# Shaping a minibinder for a DUF1259 protein

How does a binder cover exposed aromatic and aliphatic side chains while also satisfying the amides and backbone groups between them? Burying greasy surface is generally favorable, but a polar group stripped of water needs a new partner. This site on a DUF1259 domain-containing protein from Bacilli poses both demands, across a helix and the neighboring strands.

Target sequence: MQDISALCQQFAHILGGEQKVEHGVCMVNRDRSHIKVSILGRPSHSGLALHSMWSFESMDSQGRTLNLGETALLQDEVYPFNWHLQKNGIILSALHNHWLMDNPHLIYAHYASVEEPLSFARKVAEAYRVLK

Starting minibinder, 93 residues: GIDDVMFKLNKILNKQLKKLGFDASQLFNNFVIVQQRPTKARRDAFRSSLKALDKMAKKVSDSILSKSEKKFVKKAIKAGDKFLDDLDDADDN

Every structure and binding outcome here comes from computation rather than experiment. Each round compares a variant with the baseline, the best design so far. Swaps are always in the binder, and three-letter residue names belong to the target unless marked as the binder's.

## The two binder helices and their connecting loop

Q: What happens on changing methionine 6 to valine in the first helix and glutamine 35 to tyrosine in the second?

A: The pair underperforms badly in silico and is dropped. Methionine originally rests on Tyr79, while glutamine only grazes Trp83 and Gln86. The variant cannot be placed reliably on the target, so contacts cannot apportion the blame.

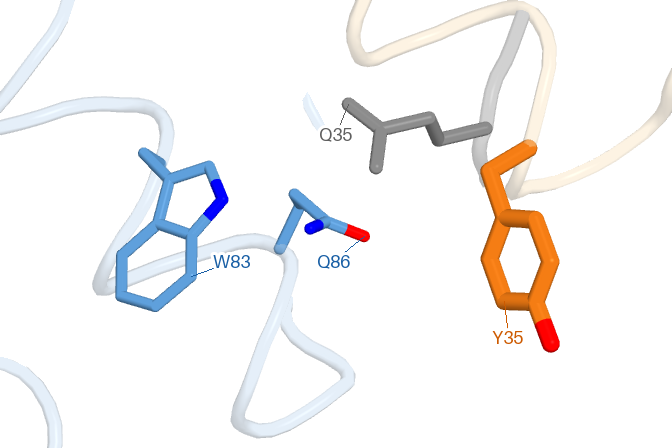
Glutamine 35 to tyrosine, overlaid on the earlier pose near Trp83 and Gln86, with the old side chain gray, the new orange and target residues blue. Dashes in these pictures mark polar contacts in a single prediction; only those that persist from model to model count as bonds in the text.

Q: How does asparagine 29 to phenylalanine, in the second helix, fare?

A: It outperforms the baseline by a wide margin in silico and is carried forward. Asparagine meets only Leu95, whereas the ring also reaches Asn82, Leu92 and Ala94. A broad nonpolar face probably covers this largely greasy strand surface better than a small amide can.

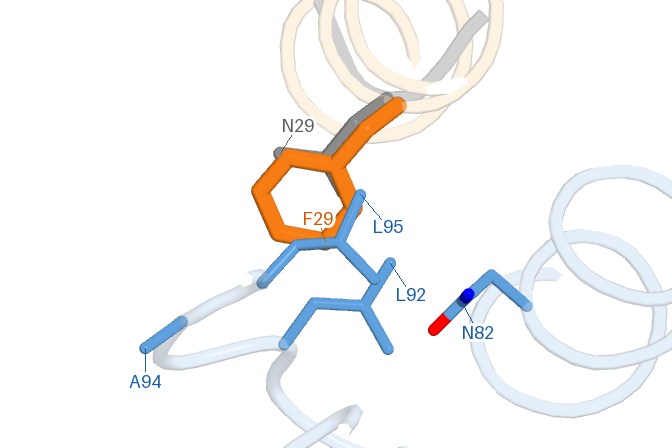
Asparagine 29 to phenylalanine, with Asn82, Leu92, Ala94 and Leu95.

Q: What about aspartate 23 to serine in the loop, with serine 25 to aspartate in the second helix?

A: In silico this variant underperforms, so the baseline stands. The hydrogen bond to Gln75 passes from position 23 to position 25, which stops touching Val78. The binder's Asn10 also loses its bond to the Asp76 backbone. Relocating the carboxylate apparently does not repay these losses.

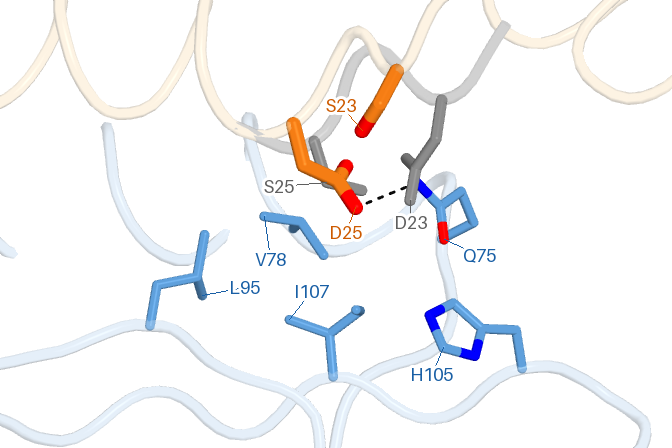
Serine 25 to aspartate and aspartate 23 to serine, near Gln75 and Val78.

Q: Does valine 32 to leucine, in the second helix, matter?

A: Yes, leucine outperforms valine in silico and joins the baseline. Both touch Tyr79, Asn82, Trp83 and Leu92, but with leucine the binder's backbone hydrogen-bonds to Gln86. The longer side chain may sit better between the target's helix and strand.

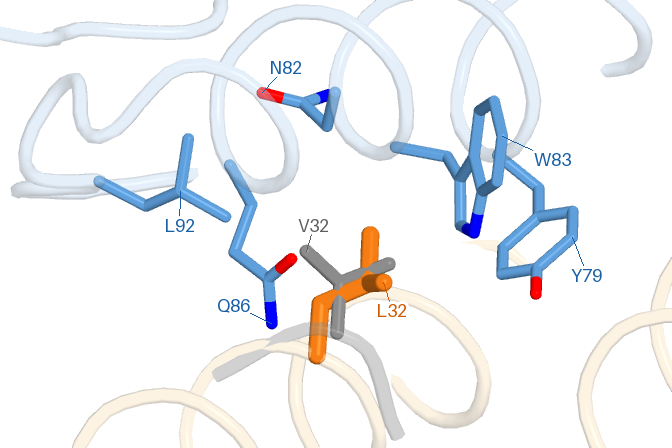
Valine 32 to leucine among Tyr79, Asn82, Trp83, Gln86 and Leu92.

Q: What follows from phenylalanine 7 to arginine in the first helix?

A: The swap underperforms in silico and is set aside. Phenylalanine lies against the rings of Tyr79, Pro80 and Trp83, while arginine merely brushes the aromatics, and hydrogen bonds elsewhere disappear. A flexible, charged chain seems a poor match for this patch.

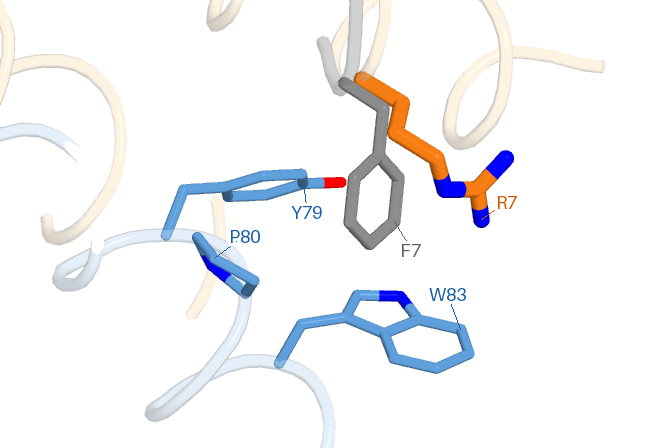
Phenylalanine 7 to arginine beside Tyr79, Pro80 and Trp83.

Q: Back in the second helix, what does phenylalanine 29 to leucine do?

A: It underperforms heavily in silico, and phenylalanine stays. Leucine retains Leu92 and Leu95 but misses Ala94, and the binder's Gln36 comes away from Ile91. Hydrophobicity alone appears insufficient without the ring's reach.

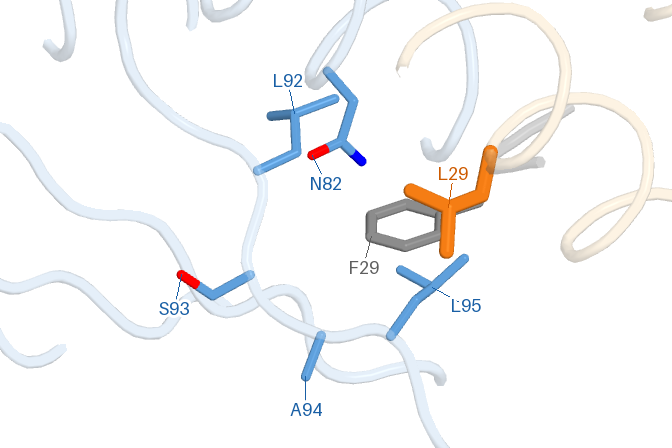
Phenylalanine 29 to leucine, with Leu92, Ala94 and Leu95.

## Around Gln75, Gln86 and Trp83

Q: How does the loop swap aspartate 23 to serine do alone?

A: Serine underperforms aspartate in silico and is not kept. Aspartate touches and hydrogen-bonds to Gln75, whereas the shorter serine finds no lasting partner. This swap may therefore explain part of the earlier paired result.

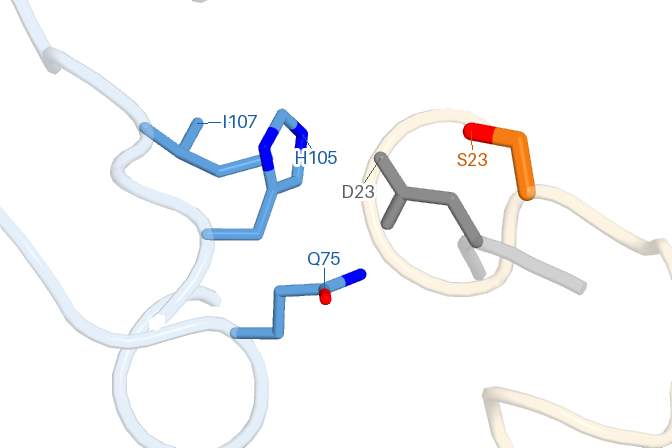
Aspartate 23 to serine near Gln75, His105 and Ile107.

Q: What comes of glutamine 35 to phenylalanine in the second helix?

A: The result is roughly a tie in silico, leaving the baseline unchanged. The ring leans on Gln86, which glutamine hardly reaches. Elsewhere, a hydrogen bond forms to Tyr79 and another to the Ile90 backbone is lost, perhaps an even trade.

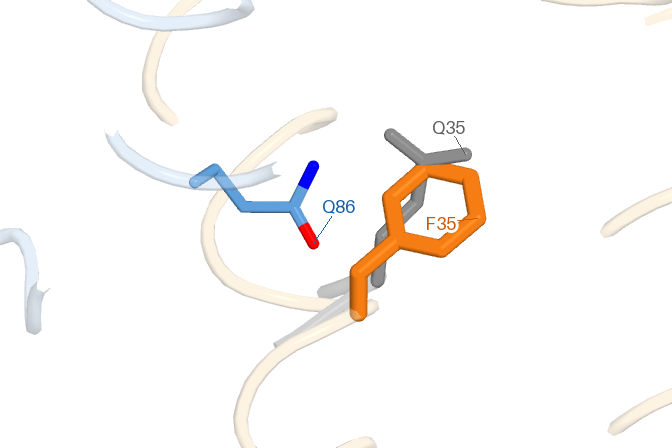
Glutamine 35 to phenylalanine beside Gln86.

Q: And glutamine 35 to isoleucine?

A: It comes out about level in silico, so glutamine remains. Both side chains only skim Gln86, suggesting a tolerant edge position. The binder's Asp23 loses its bond to Gln75 here without a net penalty, so that bond may not be aspartate's whole contribution.

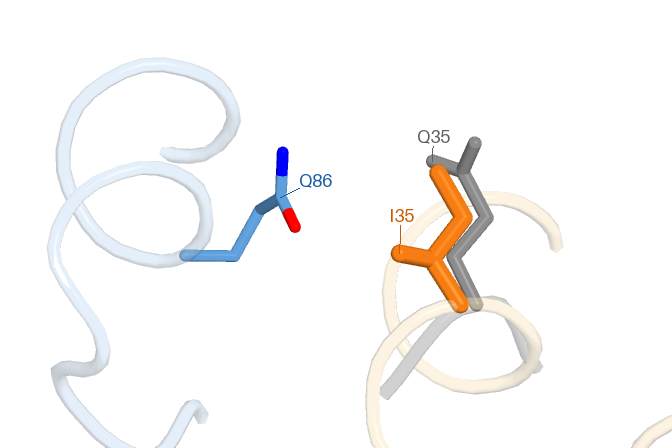
Glutamine 35 to isoleucine beside Gln86.

Q: Where does phenylalanine 7 to glutamine, in the first helix, land?

A: This variant underperforms in silico and is discarded. Glutamine gives up Pro80 and Trp83 and scarcely meets Tyr79. Since neutral and charged replacements both fall short, lost ring packing is a likelier cause than charge.

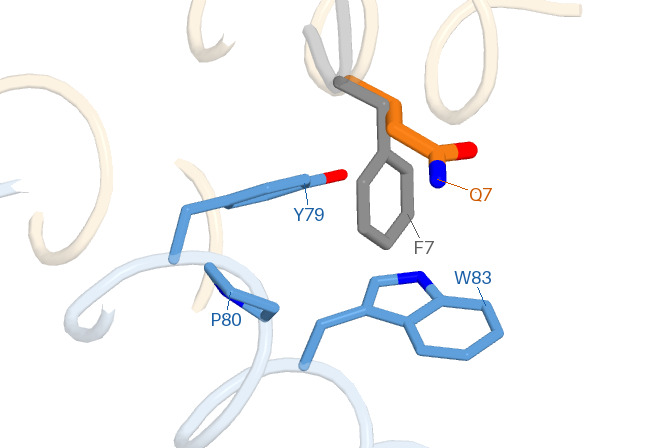
Phenylalanine 7 to glutamine, with Tyr79, Pro80 and Trp83.

Q: One helical turn earlier, what is the effect of aspartate 3 to leucine?

A: In silico, leucine underperforms by a large margin, so aspartate stays. Aspartate rests against Trp83 and hydrogen-bonds to it, while leucine only grazes Trp83 and Tyr79. Bonds to Gln75 and the backbones of Asp76 and Ile90 vanish too. Tryptophan has an NH to satisfy, and a polar partner here may help align the whole binder.

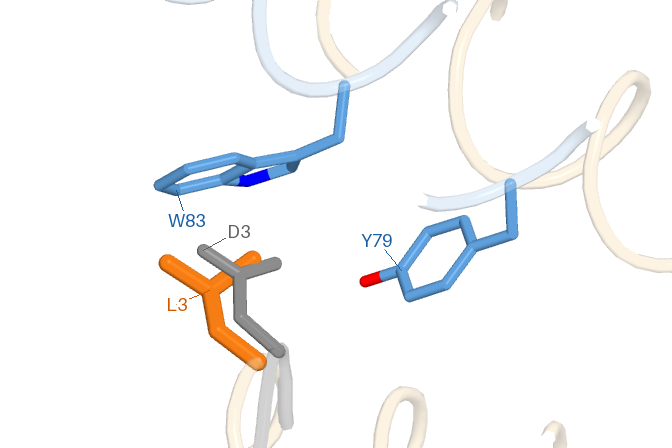
Aspartate 3 to leucine near Tyr79 and Trp83.

## The loop and the middle of the interface

Q: What results from leucine 17 to histidine in the loop, together with isoleucine 33 to methionine in the second helix?

A: Together they outperform the baseline in silico, and both are adopted. Histidine keeps leucine's contact with Gln75 and adds a hydrogen bond, while methionine largely withdraws from Leu92. The binder's Lys18 and Gln36 gain bonds to Asn103 and Gln86 respectively, though its Asp23 and Gln36 lose those to Gln75 and the Ile90 backbone. The rearranged polar network may explain the gain, but neither swap is tested alone.

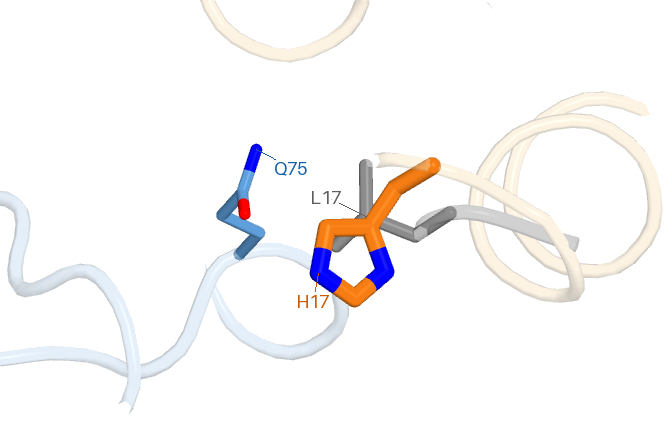
Leucine 17 to histidine beside Gln75.

Q: In this setting, what does leucine 32 to valine do to the design?

A: The reversal underperforms in silico, so leucine is retained. Valine still meets Tyr79, Trp83 and Leu92 but lets go of Asn82 and Gln86. This agrees with the earlier round in suggesting that leucine's length suits the space.

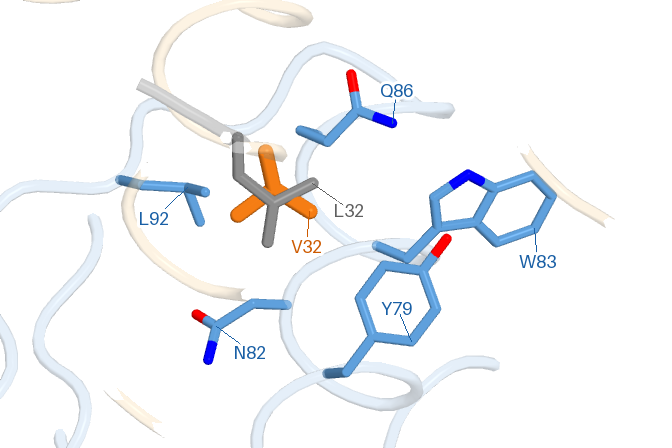
Leucine 32 to valine among Tyr79, Asn82, Trp83, Gln86 and Leu92.

Q: How about asparagine 10 to tyrosine in the first helix?

A: Tyrosine underperforms in silico and is left behind. It preserves the Tyr79 contact and the bond to the Asp76 backbone, and adds packing against Asp76 and Pro80. However, the binder's Asp3 parts from Trp83, and its Lys18 from Asn103. Local bulk seems to cost contacts farther away.

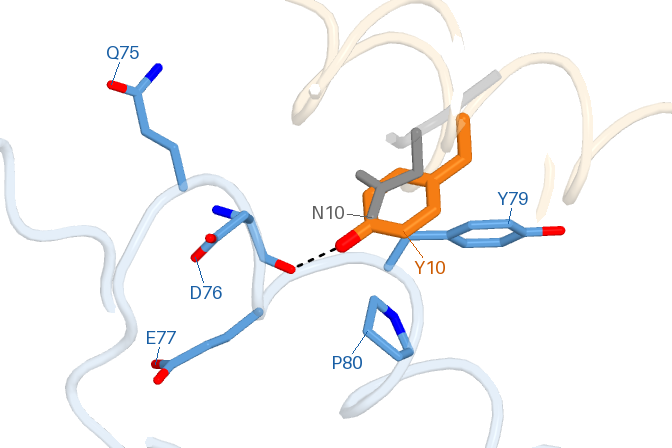
Asparagine 10 to tyrosine, with Asp76, Tyr79 and Pro80.

## Along the target's strand and adjoining helix

Q: What happens with methionine 6 to isoleucine in the first helix and glutamine 36 to leucine in the second?

A: The combination underperforms severely in silico and is rejected. No dependable bound arrangement emerges. In the baseline, methionine lies on Tyr79, and glutamine hydrogen-bonds to Gln86 and the Leu92 backbone, which a leucine side chain cannot do. Either swap could be responsible.

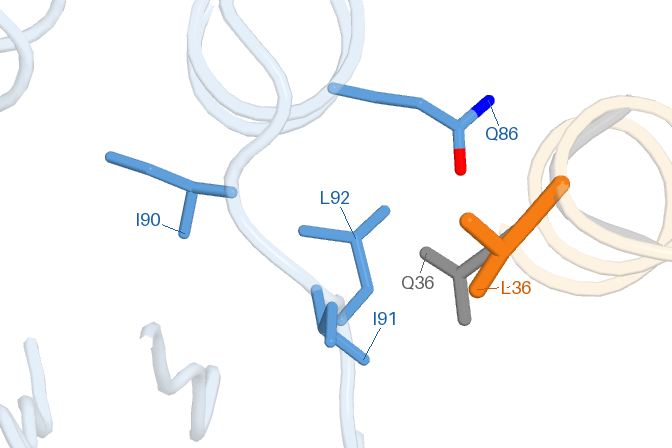
Glutamine 36 to leucine near Gln86, Ile90, Ile91 and Leu92.

Q: How does phenylalanine 29 to valine, in the second helix, compare?

A: It greatly underperforms in silico, and the baseline holds. Valine touches only Leu95, abandoning Leu92 and Ala94. It is probably too short to span this stretch of strand.

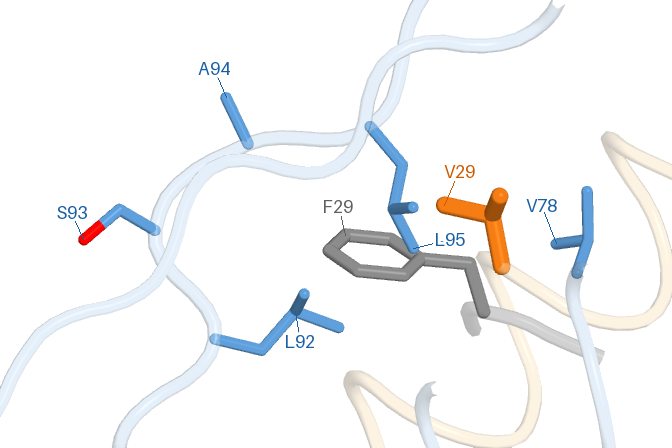
Phenylalanine 29 to valine, with Leu92, Ala94 and Leu95.

Q: What does asparagine 10 to glutamine bring in the first helix?

A: The longer amide underperforms in silico and is not adopted. It stays on Tyr79 but loses the bond to the Asp76 backbone. As with tyrosine, the binder's Asp3 and Lys18 lose contacts, suggesting that asparagine's compact size matters.

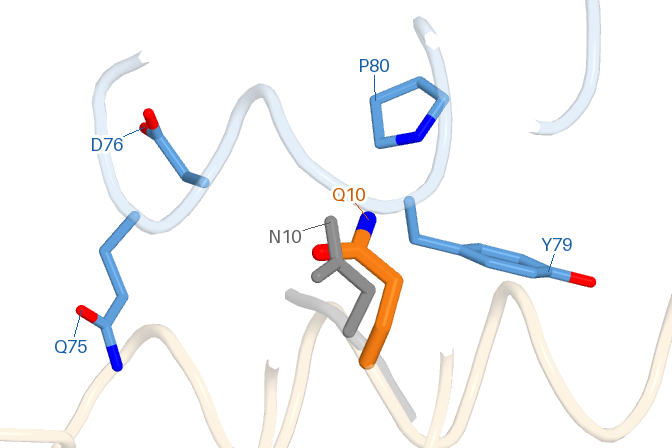
Asparagine 10 to glutamine near Asp76 and Tyr79.

Q: What of histidine 17 to tryptophan in the loop, with serine 25 to asparagine in the second helix?

A: The pair about matches the baseline in silico and is not carried forward. Tryptophan touches Gln75 and His105 without histidine's hydrogen bond, while asparagine keeps the Val78 contact and bonds to Gln75, as does the binder's Asn14. Bonds lost at Asp76, Gln86 and Asn103 may offset these gains.

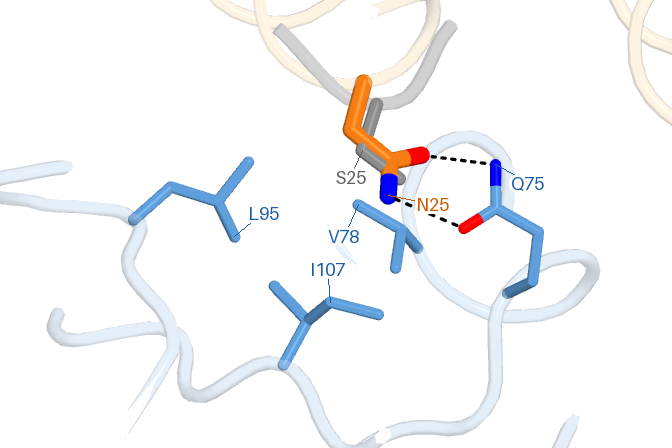
Serine 25 to asparagine, with Gln75 and Val78.

Q: How do serine 25 to leucine and phenylalanine 29 to isoleucine, both in the second helix, fare?

A: They underperform sharply in silico, and neither is kept. Leucine extends beyond Val78 to Gln75 and Ile107, but isoleucine holds only Leu95. Losing the ring is a plausible cause, given the other results at position 29, though this round does not isolate it.

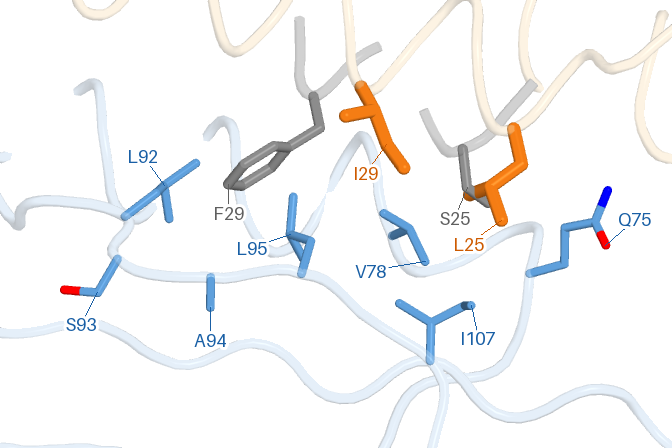
Serine 25 to leucine and phenylalanine 29 to isoleucine, near Val78, Leu95 and Ile107.

## What this target wants

The best design combines asparagine 29 to phenylalanine, valine 32 to leucine, leucine 17 to histidine and isoleucine 33 to methionine. It far outperforms the start in silico, with a confidently predicted interface.

Final sequence: GIDDVMFKLNKILNKQHKKLGFDASQLFFNFLMVQQRPTKARRDAFRSSLKALDKMAKKVSDSILSKSEKKFVKKAIKAGDKFLDDLDDADDN

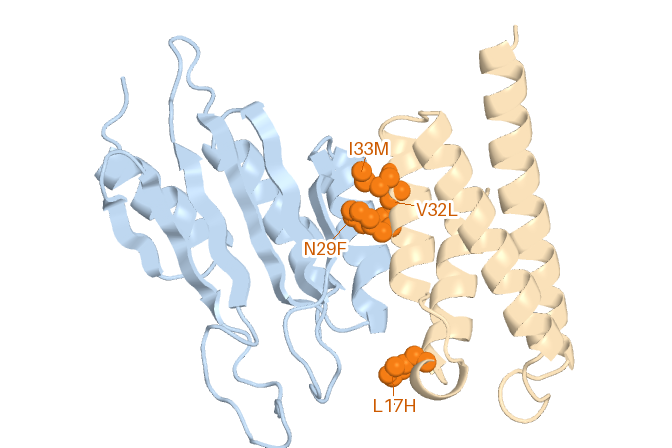
The final complex, with the target pale blue, the binder pale orange and side chains that differ from the start as orange spheres.

The predictions favor a nonpolar center with specific shapes: phenylalanine at binder position 29 across Leu92, Ala94 and Leu95, phenylalanine at 7 against Tyr79, Pro80 and Trp83, and leucine at 32 between helix and strand.

Around it, they favor polar partners: aspartate at binder position 3 for Trp83, asparagine at 10 for the Asp76 backbone, and aspartate at 23 in the loop. Histidine at 17 for Gln75, glutamine at 36 for the strand backbone and methionine at 6 for Tyr79 have support only from paired swaps. Position 35 tolerates phenylalanine or isoleucine without predicted gain.

For predicted binding, avoid smaller aliphatic side chains at 29, polar ones at 7, larger ones at 10, and a greasy replacement at 3.